A protein surface that mixes exposed hydrocarbon with charged side chains poses a chemical problem: a binder must cover the nonpolar parts without stranding charges away from water. The site considered here, on the probable bacterial endolytic peptidoglycan transglycosylase RlpA, is such a surface, made largely of loops and rich in arginine. The binder is a 64-residue miniprotein with two helices joined by a loop.

Target sequence: MPRLSAVLLASVVTASACGASALETRTGRASYYSDALAGRSTASGEPYDPGELTAATRDLPFDTRVRVTRVDTGESVVVRVNDRGPFGDRRRIIDLSRAAAERLHMIREGVIEVRVEILAED

Starting binder sequence: EEEEEEEEEKEMIIQILDIIKMILTKMATKFIRKGLDDEDNVEYQTLAAMHDMVMKLLEEVDEQ

In silico complex, binder last:
Amino acid sequence: MPRLSAVLLASVVTASACGASALETRTGRASYYSDALAGRSTASGEPYDPGELTAATRDLPFDTRVRVTRVDTGESVVVRVNDRGPFGDRRRIIDLSRAAAERLHMIREGVIEVRVEILAED
Amino acid sequence: EEEEEEEEEKEMIIQILDIIKMILTKMATKFIRKGLDDEDNVEYQTLAAMHDMVMKLLEEVDEQ
Repeated sequence: MPRLSAVLLASVVTASACGASALETRTGRASYYSDALAGRSTASGEPYDPGELTAATRDLPFDTRVRVTRVDTGESVVVRVNDRGPFGDRRRIIDLSRAAAERLHMIREGVIEVRVEILAED
Repeated sequence: EEEEEEEEEKEMIIQILDIIKMILTKMATKFIRKGLDDEDNVEYQTLAAMHDMVMKLLEEVDEQ
């Protein structure tokens, strides 16, 4: 009886629809990491690199790619999930690396409204 | 020397906070995987608040 493999296969099947993937879209707020956290371990085991386009989410598999769109400007950036959080305020759905936050021009504001589109692999 | 001792203490505090952060992250993730991360789940919300506090402490200690 495949115990863990059956669970993993079910999860992969929902993520692997090719060419007709249903985008899951989440809306909420995004913030970004403090520079003080540079080099600290993320939940994936990777060190946090402020120059890499990465993000933290509560539940997306590591290495999931997402498009984060700033609602008021329409600007977007694609990031890779390598960390967990934010955990407290459920309206904060994603924390961005410094580089991703710079691409969205959000440094002064600190927190912005975003749409997060989960990108399916081929 | 007094300056070296202060830096050594700062490094120890940061290491402890980072370990606590990692533990809190693992605990919160377990709740999420089990679907026990509702807003009215006091145990989960306490873990989340502690994680937020540790993140803020890491920022403050490093700035000093």

All structures and binding outcomes below are computed predictions, with no affinity measurements behind them.

In the starting model, both binder helices meet the target's Phe87, the connecting loop reaches its Arg90, and the end of the second helix lies against its Ser34, Ala36 and Leu37. Mutations are always in the binder. Each variant is made from, and compared with, the best design so far, called the parent.

## Variant 1: positions 37 and 39

Aspartate 37 is changed to threonine and glutamate 39 to lysine. In the parent's loop, Asp37 forms a salt bridge with target Arg90, and Glu39 rests against the same arginine. Following these mutations, the target is predicted to be bound worse than by the parent, which is retained. No reliable pose emerges. Replacing two acids with a neutral and a positive side chain probably makes the loop a poor partner for arginine.

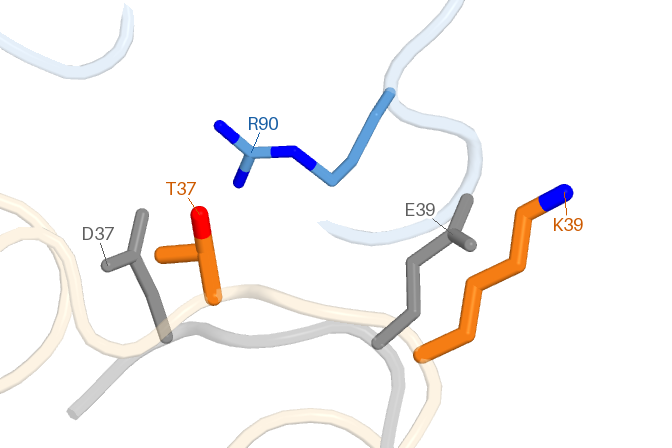
Aspartate 37 to threonine and glutamate 39 to lysine, overlaid on the parent's pose near target Arg90, with old side chains gray, new ones orange and target residues blue. These views use one predicted model apiece and draw its polar contacts as dashes; the description keeps to bonds found in a majority of the models.

## Variant 2: positions 28 and 48

Alanine 28 becomes tyrosine and alanine 48 becomes methionine. These alanines, one on each helix, both touch target Phe87. The variant's predicted engagement with the target fades sharply, and the parent stays. The model cannot place the binder with confidence. The larger side chains may crowd the space for the phenyl ring, although neither can be blamed individually.

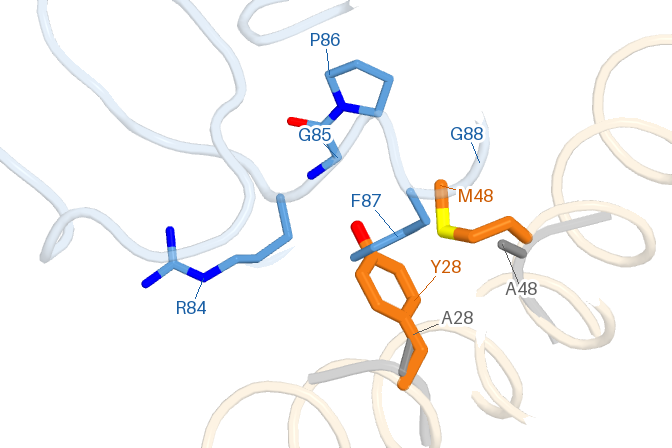
Alanine 28 to tyrosine and alanine 48 to methionine, overlaid on the parent's pose beside target residues Arg84 to Gly88.

## Variant 3: positions 32, 37 and 59

This variant changes isoleucine 32 to serine, aspartate 37 to asparagine and glutamate 59 to lysine. The original residues contact target Arg58 and Phe87, Arg90, and Ser34, respectively. Predicted affinity worsens greatly, and the mutations are dropped. No dependable complex is obtained. Lost nonpolar surface, a neutralized salt-bridge partner and a reversed charge could each contribute.

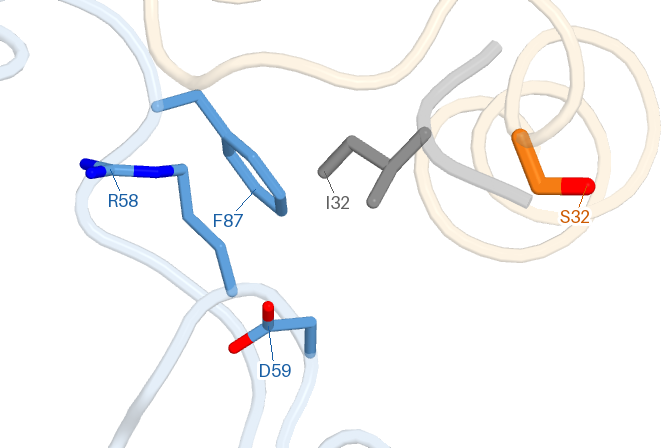
Isoleucine 32 to serine, overlaid on the parent's pose near target Arg58, Asp59 and Phe87.

## Variant 4: positions 44 and 48

Tyrosine 44 is changed to phenylalanine and alanine 48 to lysine. Both lie on the second helix, where Tyr44 hydrogen-bonds to the backbone of target Phe87 and Ala48 touches that residue. Carrying these mutations, the binder is predicted to be severely impaired, so the parent stands. Its placement is uncertain. Phenylalanine lacks the hydrogen-bonding hydroxyl, and lysine brings bulk and positive charge toward an arginine-flanked ring; either may be responsible.

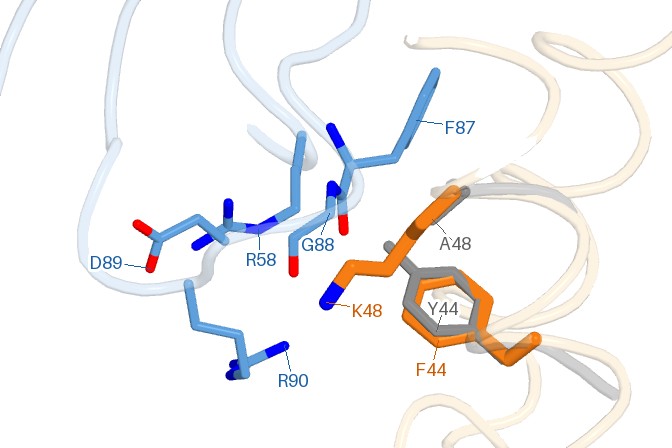
Alanine 48 to lysine and tyrosine 44 to phenylalanine, overlaid on the parent's pose near target Arg58, Phe87 and Arg90.

## Variant 5: positions 14, 51 and 55

The mutations are isoleucine 14 to leucine, histidine 51 to tryptophan and methionine 55 to histidine. His51 lies against target Phe87, while Ile14 and Met55 only graze target Arg40 and Leu37, respectively. With these changes, the target is predicted to be bound better, and the variant becomes the parent.

Trp51 spans target Gly85, Pro86 and Phe87, Leu14 settles against Arg40, and His55 remains marginal. Elsewhere, binder Asp18 gains a salt bridge to Arg40 and binder Glu59 reaches target Leu37, while Tyr44 loses its backbone hydrogen bond. A broad indole plausibly suits the exposed glycine and proline surface, but its contribution is not isolated.

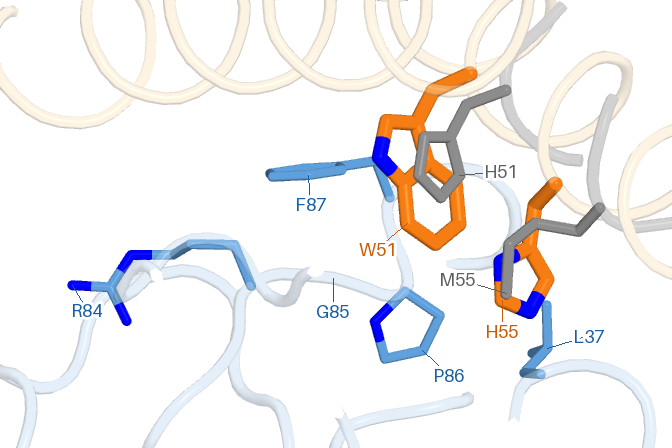
Histidine 51 to tryptophan and methionine 55 to histidine, with target Leu37, Gly85, Pro86 and Phe87.

## Variant 6: positions 28 and 38

Alanine 28, which touches target Phe87, becomes valine, and aspartate 38, a loop residue with no stable target contact, becomes glutamine. Engagement likely remains steady in the model, and the parent is kept. Val28 still meets Phe87, Gln38 finds no lasting partner, and binder Tyr44 gains a hydrogen bond to target Arg58. Position 28 appears to have room for more than a methyl group.

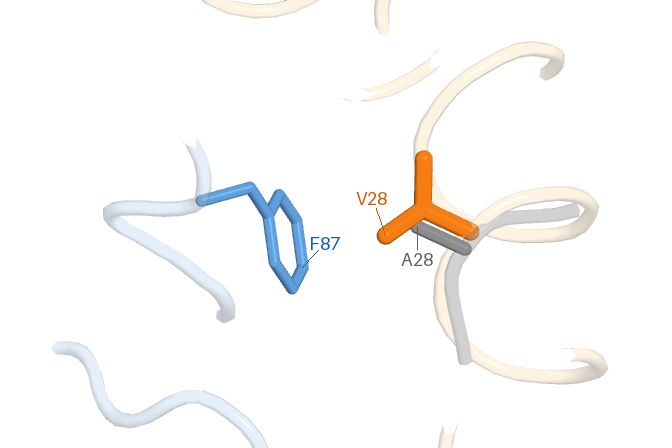
Alanine 28 to valine, beside target Phe87.

## Variant 7: position 32

Isoleucine 32, on the first helix against target Arg58 and Phe87, is changed to glutamine. Computed affinity worsens greatly, and the mutation is discarded. No credible pose remains. Together with the serine in variant 3, this suggests that a polar side chain cannot replace the hydrocarbon covering this part of the site.

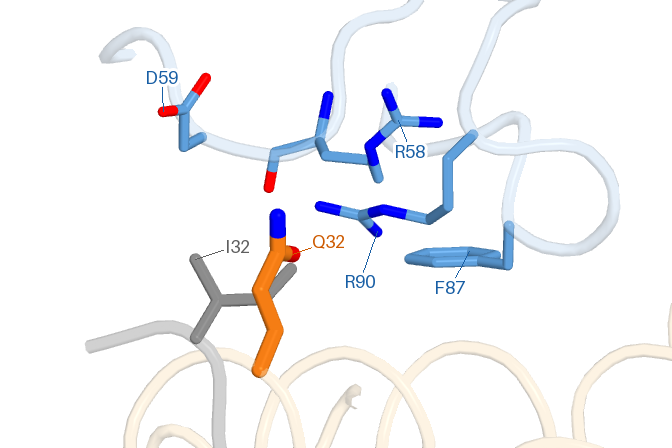
Isoleucine 32 to glutamine, with target Arg58, Asp59, Phe87 and Arg90.

## Variant 8: positions 28 and 39

Alanine 28 to valine is paired with glutamate 39 to aspartate. In the parent, Ala28 contacts target Phe87 and Glu39 only brushes target Arg90. Carrying both, the binder is essentially unchanged in predicted binding, and neither is adopted. Val28 keeps the ring contact and Asp39 forms a salt bridge with Arg90. Target Arg58 also gains a salt bridge from binder Asp37 and a hydrogen bond from Tyr44. These additions yield no net benefit, perhaps because exposed polar pairs compete with water.

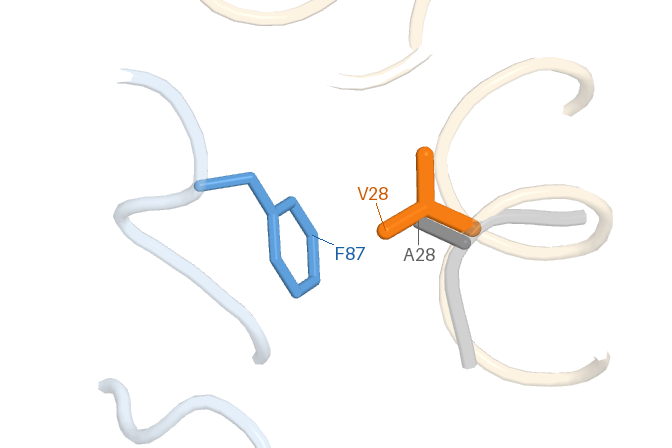
Alanine 28 to valine, next to target Phe87.

## Variant 9: position 14

Leucine 14, which lies along target Arg40 from the first helix, becomes methionine. Following this mutation, the target is expected to be bound about as well as by the parent, which is retained. Met14 makes the same contact, so either nonpolar chain seems able to cover the arginine.

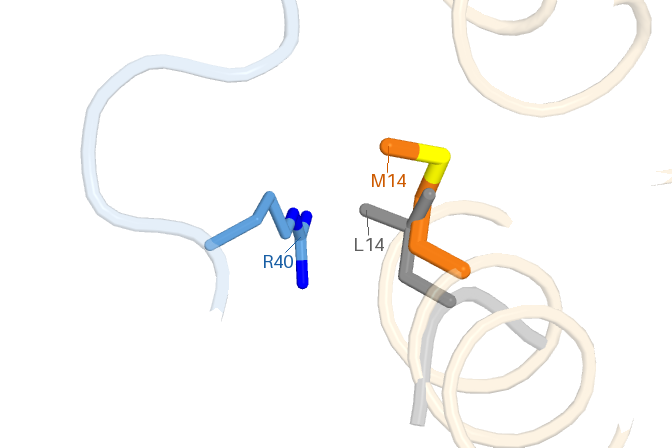
Leucine 14 to methionine, beside target Arg40.

## Variant 10: position 18

Aspartate 18, the first-helix salt-bridge partner of target Arg40, is changed to arginine. Modelled engagement fades drastically, and the parent stays. The binder no longer has a well-defined placement. The likely cause is that an attractive ion pair has been replaced by two positive groups facing each other.

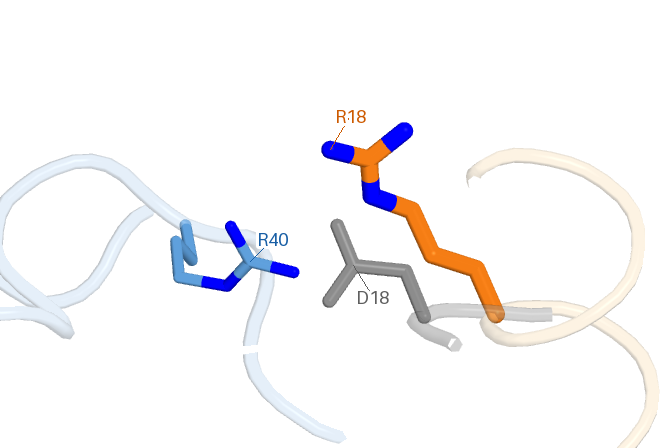
Aspartate 18 to arginine, beside target Arg40.

## Variant 11: position 39

Glutamate 39, in only glancing contact with target Arg90, becomes alanine. Predicted affinity worsens, and the mutation is not kept. Ala39 has no stable target contact, and the pose shifts. Since aspartate is tolerated here, whereas the alanine and lysine variants both fare worse, negative charge near Arg90 probably helps even without close contact.

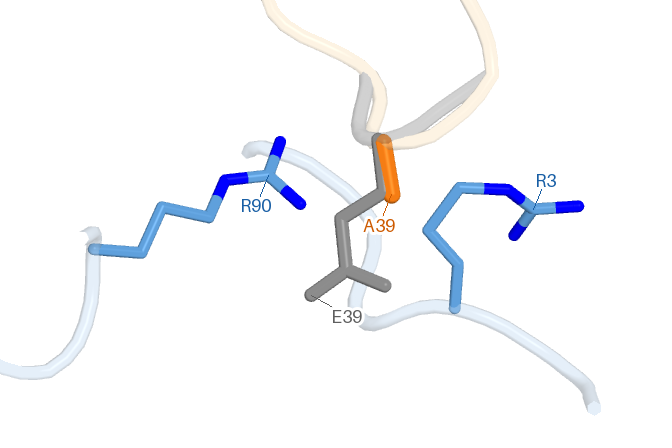
Glutamate 39 to alanine, with the parent overlaid on the new pose and target Arg3 and Arg90 drawn.

## Variant 12: positions 29 and 52

Threonine 29 and aspartate 52 are each changed to glutamate. Thr29 sits at the fringe of target Arg58, Arg84 and Phe87, and Asp52 just reaches target Gly88. Carrying these mutations, the binder is improved in predicted binding and becomes the parent. Glu29 lies against target Arg84 and forms a salt bridge with it, while Glu52 pairs with target Arg92. The longer side chains probably bring carboxylates within reach of these arginines, though their shares cannot be separated.

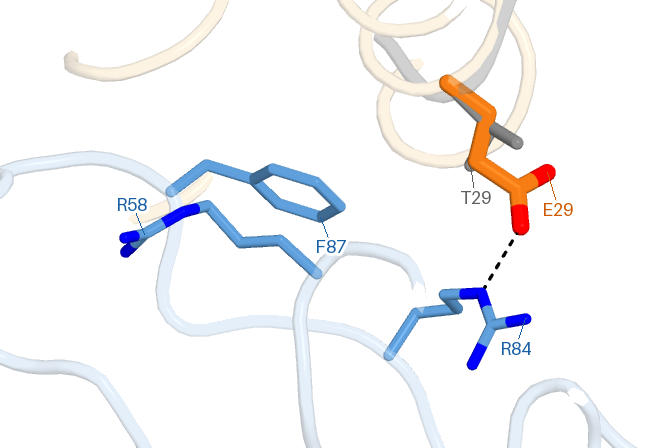
Threonine 29 to glutamate, with target Arg58, Arg84 and Phe87.

## Variant 13: position 44

Tyrosine 44, now only lightly touching target Arg58 and Phe87, becomes serine. After this mutation, the target is predicted to be bound far worse, and the parent is kept. No trustworthy pose is found. The sparse contacts do not explain so large a loss; the ring may support the binder's own fold or help enclose Phe87.

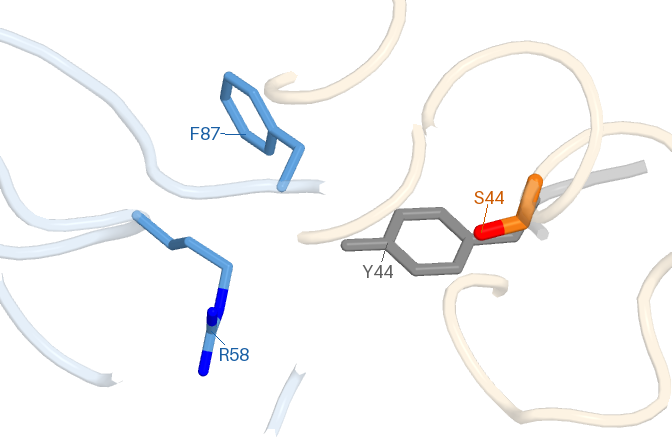
Tyrosine 44 to serine, near target Arg58 and Phe87.

## Variant 14: position 48

Alanine 48, against target Phe87, is changed to glutamate. The variant's engagement likely fades, by prediction, and the mutation is dropped. Glu48 still contacts Phe87 but gains no salt bridge. A larger, charged group probably fits poorly beside the ring, despite the arginines nearby.

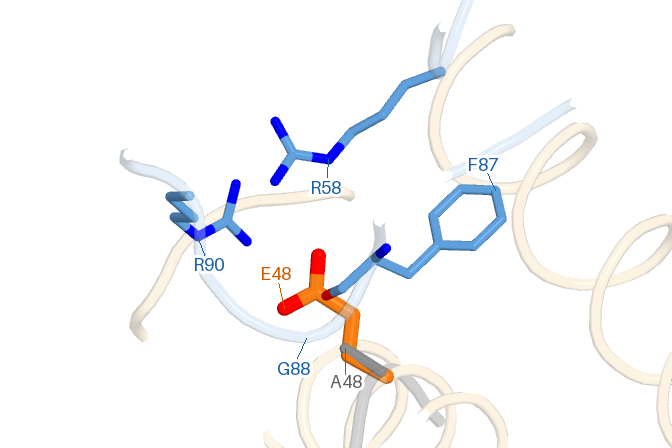
Alanine 48 to glutamate, with target Arg58, Phe87, Gly88 and Arg90.

## Variant 15: position 18

Aspartate 18, paired with target Arg40, becomes glutamate. Computed affinity is maintained, and the parent stands. Glu18 preserves the salt bridge, lies along Arg40 and hydrogen-bonds to the backbone of target Ser41; binder Asp62 also pairs with Arg40. Read alongside variant 10, this suggests that charge matters more than length here.

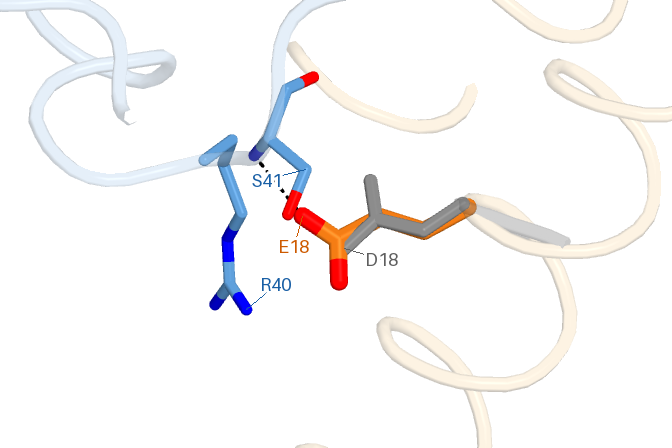
Aspartate 18 to glutamate, with target Arg40 and Ser41.

## Variant 16: positions 27 and 28

Methionine 27 is changed to lysine and alanine 28 to leucine. Met27 has no persistent target contact, while Ala28 touches target Phe87. Carrying the pair, the binder is predicted to be improved, and it becomes the parent. Leu28 lies against Phe87, and Lys27 stays out of the interface. Leucine may fill the space around the ring better than alanine or valine without the bulk of tyrosine, although an indirect benefit from lysine cannot be excluded.

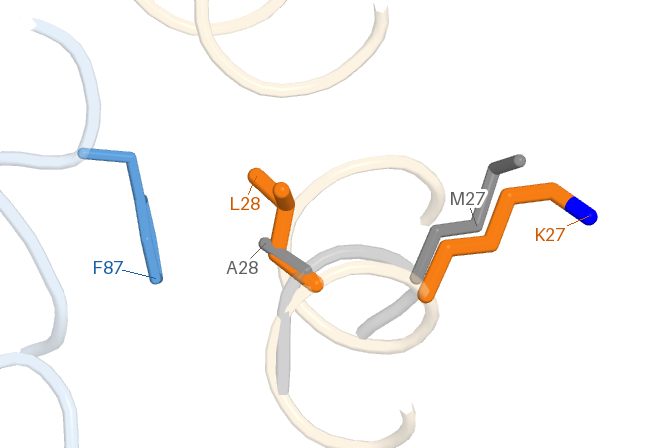
Alanine 28 to leucine and methionine 27 to lysine, near target Phe87.

## Variant 17: position 62

Aspartate 62, at the end of the second helix against target Ala36, becomes alanine. Following this mutation, the target is expected to be bound better, and the variant is the new parent. Ala62 keeps the Ala36 contact, and binder Glu63 gains a hydrogen bond to target Ser34. A methyl group is probably a better neighbor for alanine than a carboxylate, and it may also stabilize the helix.

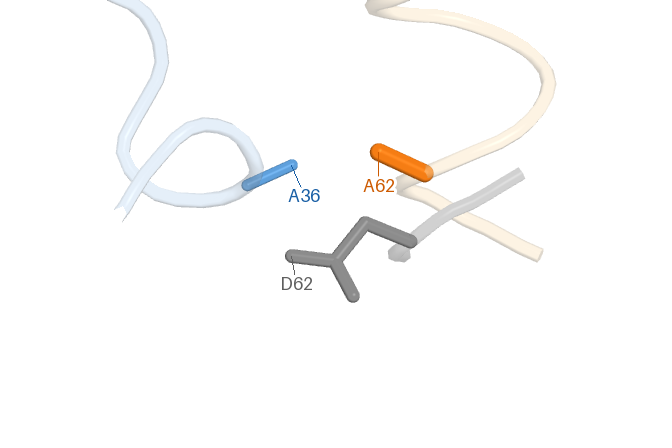
Aspartate 62 to alanine, beside target Ala36.

## Variant 18: positions 14 and 48

Leucine 14, on target Arg40, is changed to glutamine, and alanine 48, on target Phe87, to tryptophan. Predicted engagement fades sharply, and the parent is retained. Trp48 touches target Arg58 and the stretch from Phe87 to Arg90, but Gln14 scarcely reaches Arg40. Binder Ile32 loses Phe87, binder Leu58 loses target Leu37, and a salt bridge from binder Glu11 to Arg40 disappears. The indole may wedge the partners apart, though the glutamine could also contribute.

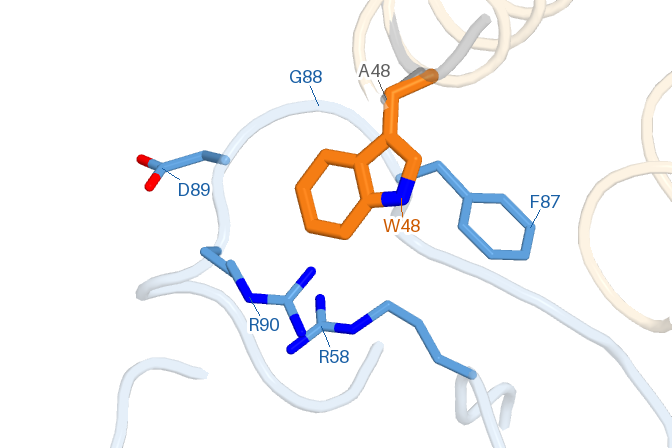
Alanine 48 to tryptophan, with target Arg58 and residues Phe87 to Arg90.

## What the target favors

The best design is variant 17, which accumulates the mutations of variants 5, 12, 16 and 17. It has a confidently modelled interface and is predicted to bind far better than the starting design.

Final binder sequence: EEEEEEEEEKEMILQILDIIKMILTKKLEKFIRKGLDDEDNVEYQTLAAMWEMVHKLLEEVAEQ

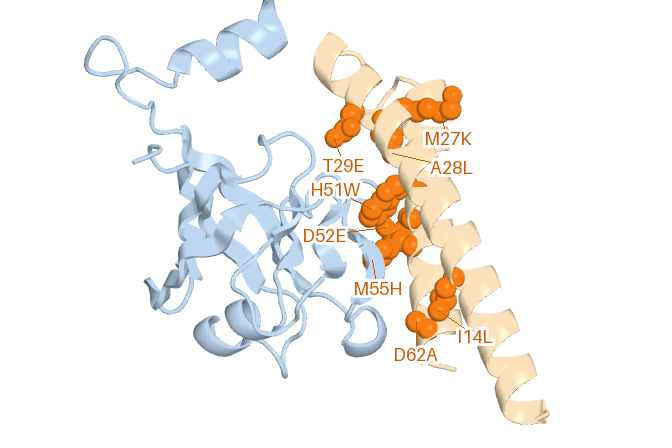
The final complex, with the target pale blue, the binder pale orange and side chains that differ from the start as orange spheres.

The predictions favor a fitted, largely nonpolar enclosure for target Phe87, built from binder Thr25, Leu28, Ile32, Ala48 and Trp51, with the tryptophan extending over target Gly85 and Pro86. Position 32 appears to need hydrocarbon and position 48 a small side chain. Tyr44 is worth preserving despite its limited contact.

Around this center, the models favor acids facing the target's arginines: binder Glu11 and an acid at 18 for Arg40, Glu29 for Arg84, and Asp37 and an acid at 39 for Arg90. The pairing of binder Glu52 with Arg92 is less certain, as it is not among the final model's contacts. Leucine or methionine at 14 adds nonpolar cover for Arg40. At the end of the second helix, binder Leu58, Glu59, Ala62 and Glu63 meet target Ser34, Ala36 and Leu37, with alanine preferred to aspartate at 62.

The predictions disfavor positive charge opposite the arginines, removal of the loop's contacting acids, polar replacements at 32, serine at 44, and bulk or charge at 48. Added contacts alone do not ensure better predicted binding.